# A two-helix minibinder for a Bacillus acetyltransferase

The target is a Bacillus acetyltransferase of the GNAT family, whose members typically transfer an acetyl group from acetyl-CoA to a substrate. Its binding site includes a helical stretch from Asn45 to Leu53, a loop carrying Ile38 and Leu40, and strands bearing Tyr77, Ser91 and Phe148.

Target sequence: MGNYQNISFKKAEEKDLDFLFKLYTSDEVVEQALSPDIKLNNPENLLDTIEFLRDESNGALYIVKNHTKPIGVGIIYDYSKFHQRAKIGISLLKDCTNEGFGSVIFNFLMEKLKEKEAIIKISAEVFEYNPLAIRFIEKKGFINECTFQKHIKKNNQFYDFKIYSTWLT

The binder has 65 residues and meets this site with two helices and the loop between them.

Starting binder: MTREERRRERRRNRERRLRNFMISFRFIGFASGAGGPGFEEYFEEQALKLLRKLLREDEEEERRE

Predicted complex (target, then binder):
Amino acid sequence: MGNYQNISFKKAEEKDLDFLFKLYTSDEVVEQALSPDIKLNNPENLLDTIEFLRDESNGALYIVKNHTKPIGVGIIYDYSKFHQRAKIGISLLKDCTNEGFGSVIFNFLMEKLKEKEAIIKISAEVFEYNPLAIRFIEKKGFINECTFQKHIKKNNQFYDFKIYSTWLT
Amino acid sequence: MTREERRRERRRNRERRLRNFMISFRFIGFASGAGGPGFEEYFEEQALKLLRKLLREDEEEERRE
């Protein structure tokens, strides 16, 4: 409630490299990666991706801060102006989960998408092995549109891949 | 540095930047939950957009020489 008044958002830029590197090399985020051979080796790996995502036609990567402290990101990807749809994602530092920040980021992303020329479908992709994300997106009223059974191999086991969607008609 | 040497350096730099993009963009996608059907096509499309941008930048630099 009161601790959300100082949450701010801005598009990622070069000065955010150290934070993004910290976030995306954290144990929790690395454990979510599908392929062990994809590795982020230094902050400079991110430069062209950050710049690429500053162009709204490519998506968006937002840095989220509580006061002056970066706590996570919100991302818009797979954006199609023609088909009027997009996908969203949220990542938080471990110490910032379960404090309501996810909902604040979610509301910001939804607001940004409503500004984008009559988006009518918003989706979130969720892995079976991330039940907190599933519970979160279900509480936001998204509907499990699709489940691809045993679609993801992780740690020599197979997991479902799920697409949750909402429509803004 | 000769014109040909500058062209080779630009190509090496472009290739390095594209490799960095392919690593980081795919990793950020996976960390954000991306990885379902159609992600490969989406990723390829974004990589092609970046490549075209880098080629245009190199052409502009070459014209300034």
């Amino acid at each position: 409630m009161g601790n959300y008044q100082n949450i701010s958002f801005k598009k990622a830029e070069e000065k955010d490299l150290d934070f993004l590197f910290k976030l995306y090399t954290s144990d929790e985020v690395v454990e979510q990666a599908l392929s062990p051979d994809i590795k982020l080796n230094n902050p400079e790996n991110l430069l062209d991706t950050i710049e690429f995502l500053r162009d709204e036609s490519n998506g968006a990567l937002y840095i989220v801060k509580n006061h002056t402290k970066p706590i996570g990101v919100g991302i818009i990807y797979d954006y199609s102006k023609f088909h009027q749809r997009a996908k969203i994602g949220i990542s938080l530092l471990k110490d910032c989960t379960n404090e309501g920040f996810g909902s604040v980021i979610f509301n910001f992303l939804m607001e940004k998408l409503k500004e984008k020329e009559a988006i009518i479908k918003i989706s979130a992709e969720v892995f079976e092995y991330n039940p907190l994300a599933i519970r979160f997106i279900e509480k936001k009223g998204f509907i499990n549109e699709c489940t691809f059974q045993k679609h993801i191999k992780k740690n020599n086991q197979f997991y479902d891949f799920k697409i949750y969607s909402t429509w803004l008609t | 540095m000769t014109r040909e040497e500058r062209r080779r350096e630009r190509r090496r730099n472009r290739e390095r930047r594209l490799r960095n993009f392919m690593i980081s963009f795919r990793f950020i996608g996976f960390a954000s939950g991306a990885g379902g059907p159609g992600f490969e096509e989406y990723f390829e499309e974004q990589a092609l957009k970046l490549l075209r941008k880098l080629l245009r930048e190199d052409e502009e630099e070459e014209r300034r020489e």

All structures and binding effects described here come from computation, not from experiment. Each variant makes one change to the working design, the best so far, and is ranked against it.

## Helix 2 and the target's Phe52

The first variant puts phenylalanine in place of binder Leu50, which rests against target Phe52. It ranks far higher and becomes the working design. The new ring touches target Asp48 as well as Phe52, and binder Lys49 gains contacts with target Ser57 and Asn58. A broad aromatic face probably covers this helical surface better than leucine does.

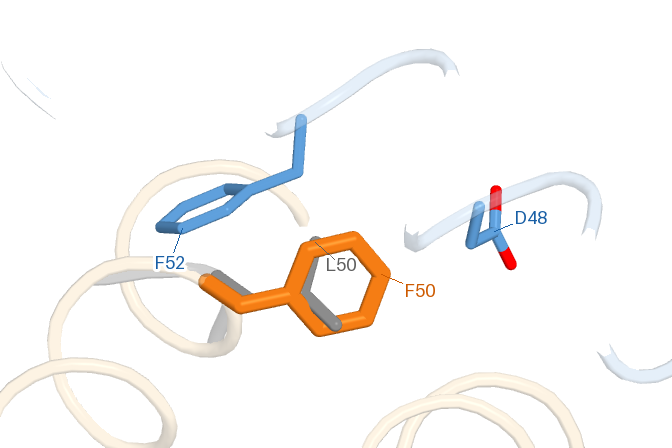
Phenylalanine in place of Leu50 near target Asp48 and Phe52, with the old side chain gray, the new one orange and target residues blue. Throughout, dashed lines are the polar contacts of just the one model drawn; some don't hold up in repeat predictions, and the text doesn't count them.

Next comes lysine in place of binder Phe50, giving up the ring that meets target Asp48 and Phe52. This variant ranks far lower, and no reliable binding arrangement is predicted. Lysine could in principle pair with Asp48, but nonpolar packing seems to matter more here.

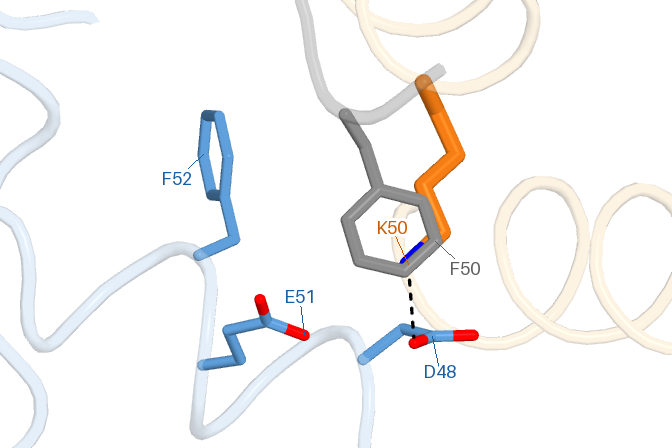
Lysine in place of Phe50, with target Asp48, Glu51 and Phe52.

## Contacts around the binder's turn

In the working design, binder Phe27 touches target Leu40. With isoleucine in its place, the variant ranks higher, and the change is kept. Ile27 reaches target Tyr24, Ile38 and Lys39 along with Leu40, while binder Ala31 picks up target Val29. The compact, branched side chain likely fits this largely nonpolar patch more easily than a rigid ring.

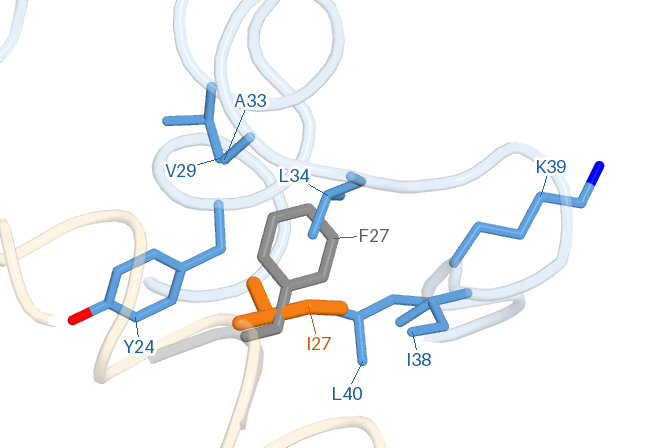
Isoleucine in place of Phe27, with target Tyr24, Ile38, Lys39, Leu40 and their neighbors.

Pro37, in the binder's loop, lies against target Phe148, His151 and Phe161. Lysine in place of this proline ranks far lower. It finds no lasting partner, and binder Phe30 loses its contacts too. Proline probably both stiffens the loop and gives the aromatic cluster a surface to pack against.

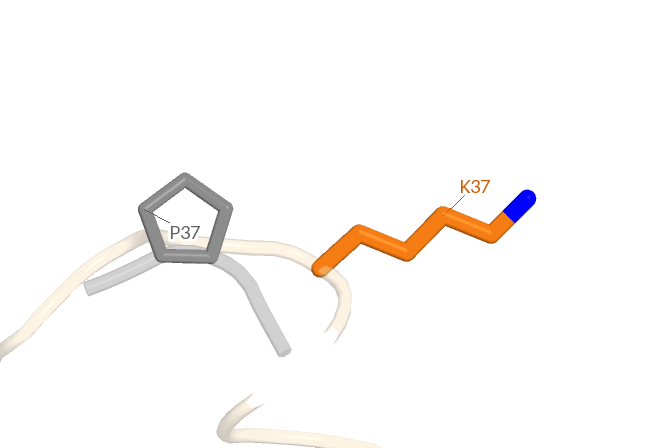
Lysine in place of Pro37, with the old binder laid onto the new pose and no target residue near enough to draw.

Another variant has asparagine in place of binder Tyr42, which leans on target Tyr77 and Asp78 and hydrogen-bonds to the Asp78 backbone. It ranks far lower. The complex cannot be modelled with confidence, plausibly because asparagine is too short to supply the same packing and bond.

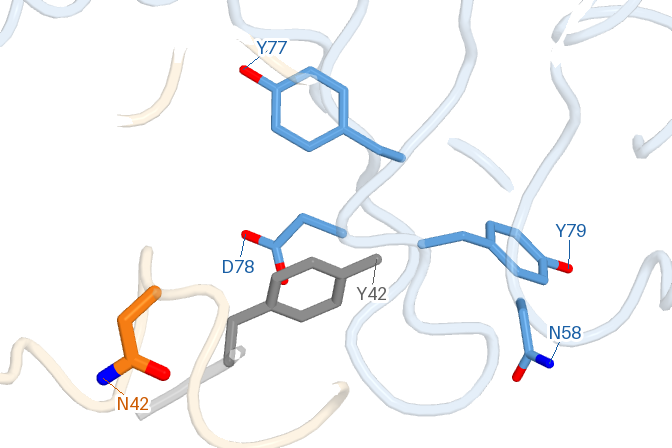
Asparagine in place of Tyr42, with target Asn58, Tyr77, Asp78 and Tyr79.

## Along the target helix from Asn45

Binder Phe21 sits against target Thr49 and Phe52. Isoleucine in its place ranks far lower, leaving the binder's position uncertain. Being nonpolar is apparently not enough: this spot seems to need the reach and flat face of a ring.

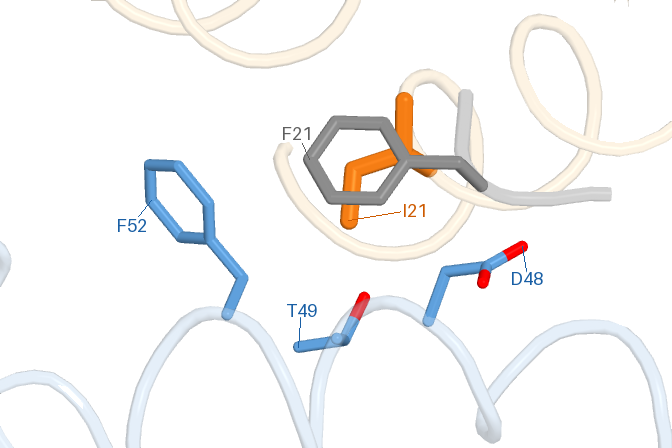
Isoleucine in place of Phe21, with target Asp48, Thr49 and Phe52.

Back on helix 2, asparagine goes in place of binder Phe50, the neighbor of target Asp48 and Phe52. The result ranks far lower and has no dependable predicted pose. Together with lysine and leucine, it suggests that position 50 calls for a large nonpolar surface.

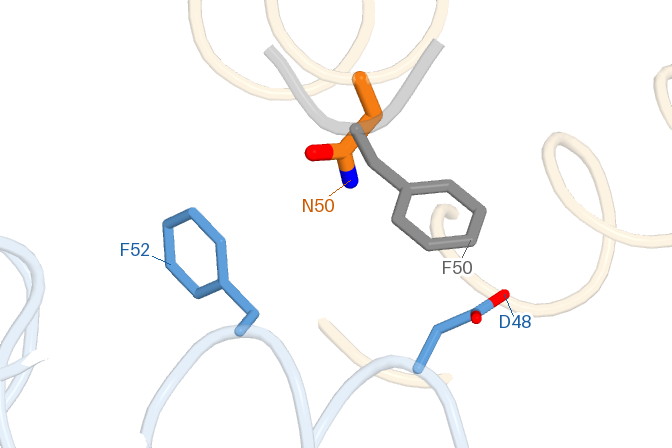
Asparagine in place of Phe50, with target Asp48 and Phe52.

The next change is isoleucine in place of binder Asn20, which touches target Asn45. This variant ranks lower. Isoleucine still meets Asn45, while binder Phe30 loses target Phe127. A polar side chain may better suit a polar partner, though the contacts give no clear explanation.

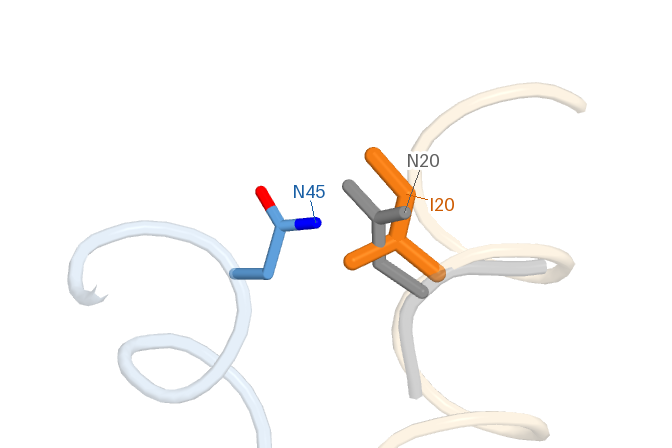
Isoleucine in place of Asn20, beside target Asn45.

Binder Ser24 nestles against target Leu46 and hydrogen-bonds to target Thr49. With arginine in its place, the design ranks far lower. No convincing complex emerges, probably because the helices approach too closely here to admit a long, charged side chain.

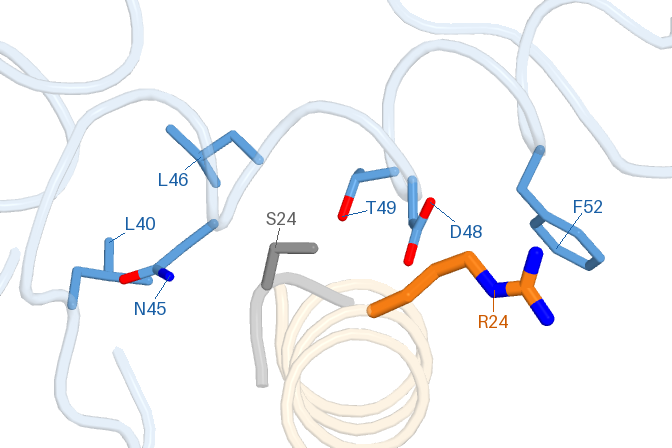
Arginine in place of Ser24, with target Asn45, Leu46, Thr49 and their neighbors.

## Helix 1 between the target's helices and strands

Binder Ala31 touches target Tyr24 and Val29, and its backbone hydrogen-bonds to target Ser91. Phenylalanine in place of Ala31 ranks lower. The ring meets target Ile75, Gly89, Ile90 and Ser91, but the backbone bond disappears, as do the contacts of binder Phe30. The new packing apparently fails to repay what it displaces.

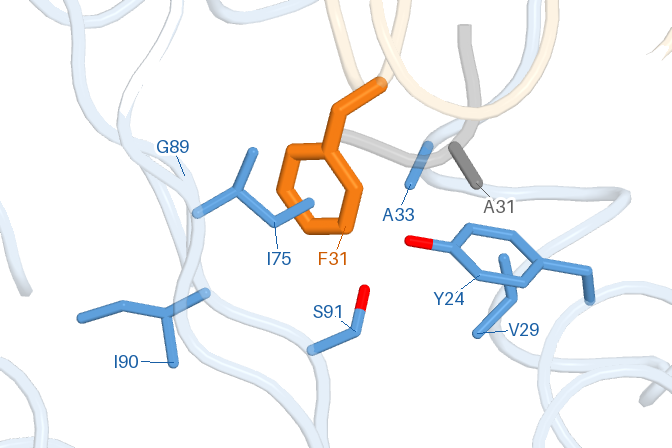
Phenylalanine in place of Ala31, with target Tyr24, Val29, Ile75, Ser91 and their neighbors.

Tyrosine in place of binder Phe25 adds a hydroxyl to a ring lying on target Thr49 and Phe52. The variant ranks far lower. Those contacts persist, joined by a backbone hydrogen bond to Thr49, but the binder shifts and loses contacts at Phe30 and Ala31. There may be no room for the hydroxyl in the original arrangement.

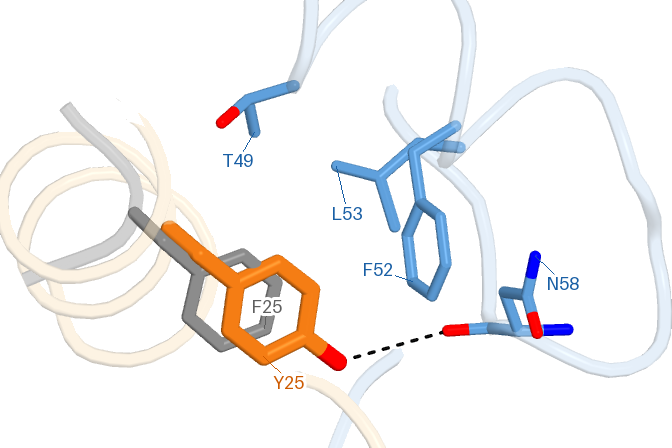
Tyrosine in place of Phe25, with target Thr49, Phe52, Leu53 and Asn58.

Binder Phe30 contacts target Gln32, Ala33 and Phe127. Putting asparagine in its place gives a variant that ranks lower. The binder moves, Asn30 meets target Tyr77, and binder Ala31 loses its packing and its bond to target Ser91. That rearrangement may cost more than the missing ring itself.

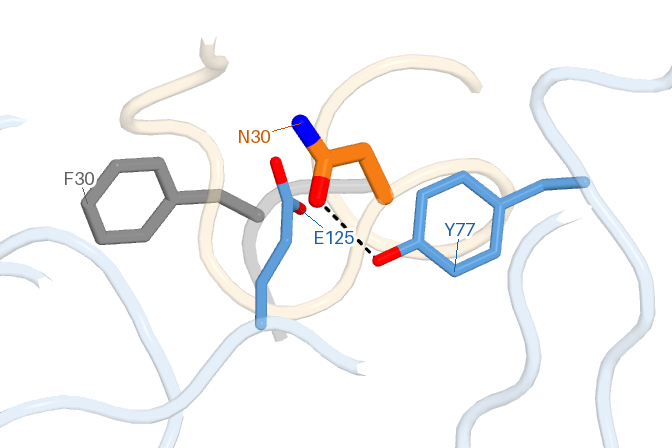
Asparagine in place of Phe30, with target Tyr77 and Glu125 and the old binder laid onto the new pose.

Now lysine goes in place of binder Ala31, the residue touching target Tyr24, Val29 and Ser91. The ranking is about the same, and alanine stays. In a shifted pose, lysine lies along target Ile75 and Tyr77 and hydrogen-bonds to the target's Ile90 backbone. Binder Phe30 again loses its contacts, but a flexible chain with a polar tip may compensate better than phenylalanine does at position 31.

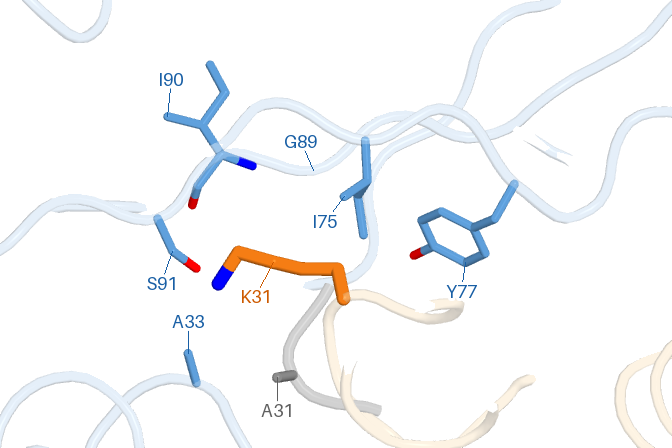
Lysine in place of Ala31, with target Ile75, Tyr77, Ile90 and their neighbors and the old binder laid onto the new pose.

## The surface around target Tyr77, and its flanks

Histidine in place of binder Tyr42 offers a smaller ring where tyrosine touches target Tyr77 and bonds to the Asp78 backbone. It ranks far lower. Histidine touches and hydrogen-bonds to Asp78 but misses Tyr77, and binder Pro37 loses target Phe161. As with asparagine, the side chain seems too short to do tyrosine's whole job.

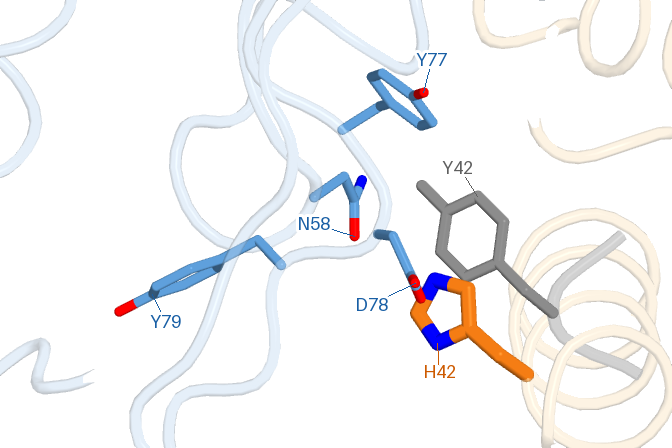
Histidine in place of Tyr42, with target Asn58, Tyr77, Asp78 and Tyr79.

Binder Gly29 has no consistent contact with the target. Methionine in its place ranks far higher, and this variant becomes the working design. Met29 settles against target Tyr77, and binder Ile23 gains target Ile38, though binder Phe30 loses target Gln32. Methionine likely fills an empty space, and it also favors a helix more than glycine does.

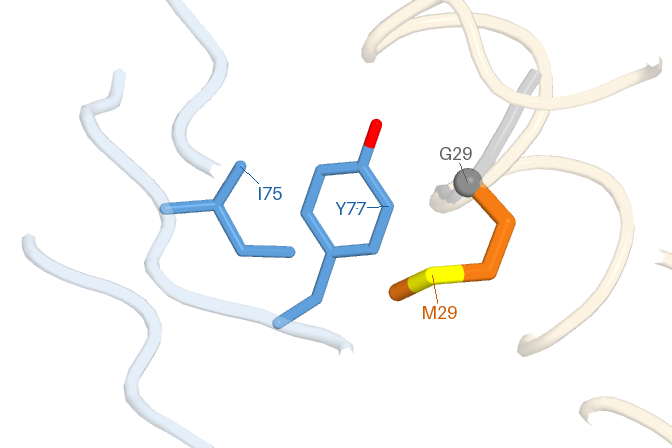
Methionine in place of Gly29, with target Ile75 and Tyr77.

Earlier in helix 1, binder Arg17 forms a salt bridge with target Asp48. The variant with asparagine in its place ranks lower. Short and uncharged, asparagine only grazes Asp48, so the lost charge pair is the likely cause.

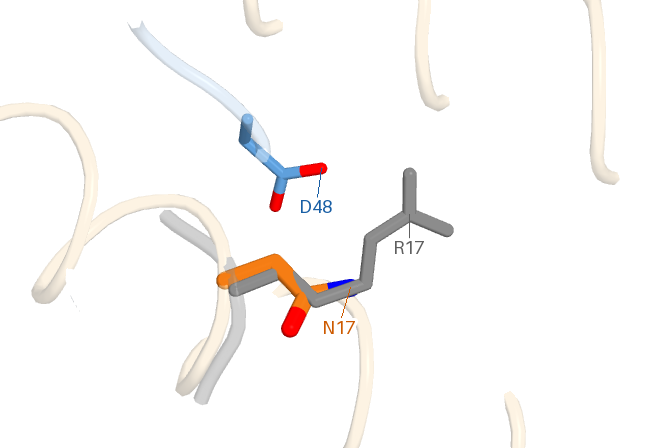
Asparagine in place of Arg17, beside target Asp48.

Binder Phe30 now rests on target Ala33, Leu34 and Phe127. Serine in its place leaves the ranking essentially unchanged and is not carried forward. Ser30 hydrogen-bonds to the backbone of target Leu34, while binder Ile23 loses target Ile38 and Lys39. The bond may offset the lost packing. The ring thus seems dispensable here, although serine, unlike asparagine, is tested with Met29 present.

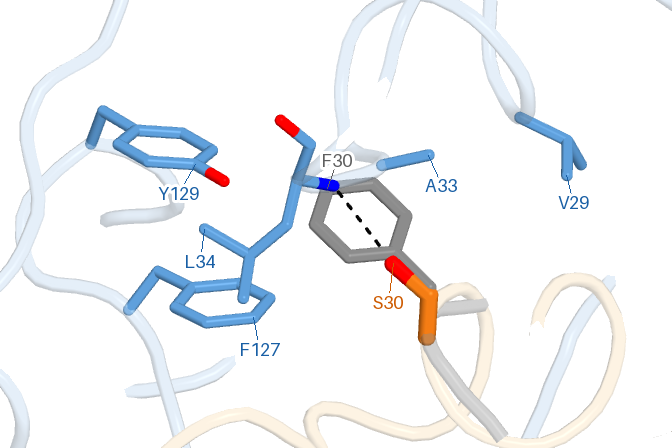
Serine in place of Phe30, with target Val29, Ala33, Leu34, Phe127 and Tyr129.

Isoleucine in place of binder Phe25 removes the ring lying on target Thr49 and Phe52. This variant ranks far lower. Isoleucine keeps Thr49 but meets target Leu53 instead of Phe52, and binder Lys49 loses its hydrogen bond to target Ser57 and its packing against Asn58. Since tyrosine also fares poorly, the position appears to suit an unadorned aromatic ring.

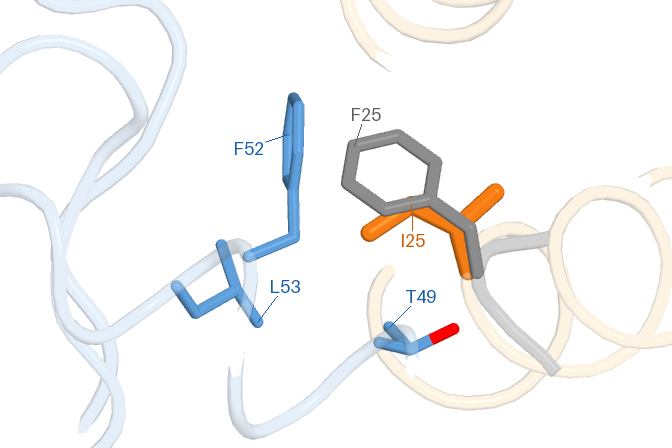
Isoleucine in place of Phe25, with target Thr49, Phe52 and Leu53.

## What this target wants from a binder

The best design carries phenylalanine in place of Leu50, isoleucine in place of Phe27 and methionine in place of Gly29. It ranks far higher than the starting binder, and its interface is predicted with confidence.

Final binder: MTREERRRERRRNRERRLRNFMISFRIIMFASGAGGPGFEEYFEEQALKFLRKLLREDEEEERRE

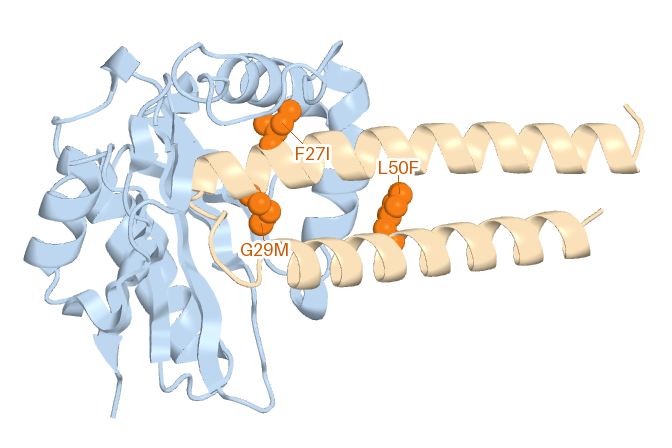
The final complex, with the target pale blue, the binder pale orange and side chains that differ from the start as orange spheres.

The predictions favor phenylalanines at binder positions 21, 25 and 50, gathered around target Phe52. They also favor branched Ile27 against target Tyr24 and the Ile38–Leu40 loop, and flexible, nonpolar Met29 against target Tyr77. The binder's loop is best served by Pro37 on the aromatic cluster at target Phe148, and helix 2 by Tyr42, which reaches the backbone of target Asp78.

Among the binder's polar residues, the predictions prefer a small Ser24 bonded to target Thr49, a positive Arg17 opposite target Asp48, and Asn20 beside target Asn45. Binder positions 30 and 31 are more forgiving, accepting serine and lysine respectively without gain, though not asparagine at 30 or phenylalanine at 31.

The changes to avoid, as predicted, are polar side chains at binder position 50, isoleucine at 21 or 25, a ring hydroxyl at 25, a long charged side chain at 24 or 37, and shorter substitutes for Tyr42.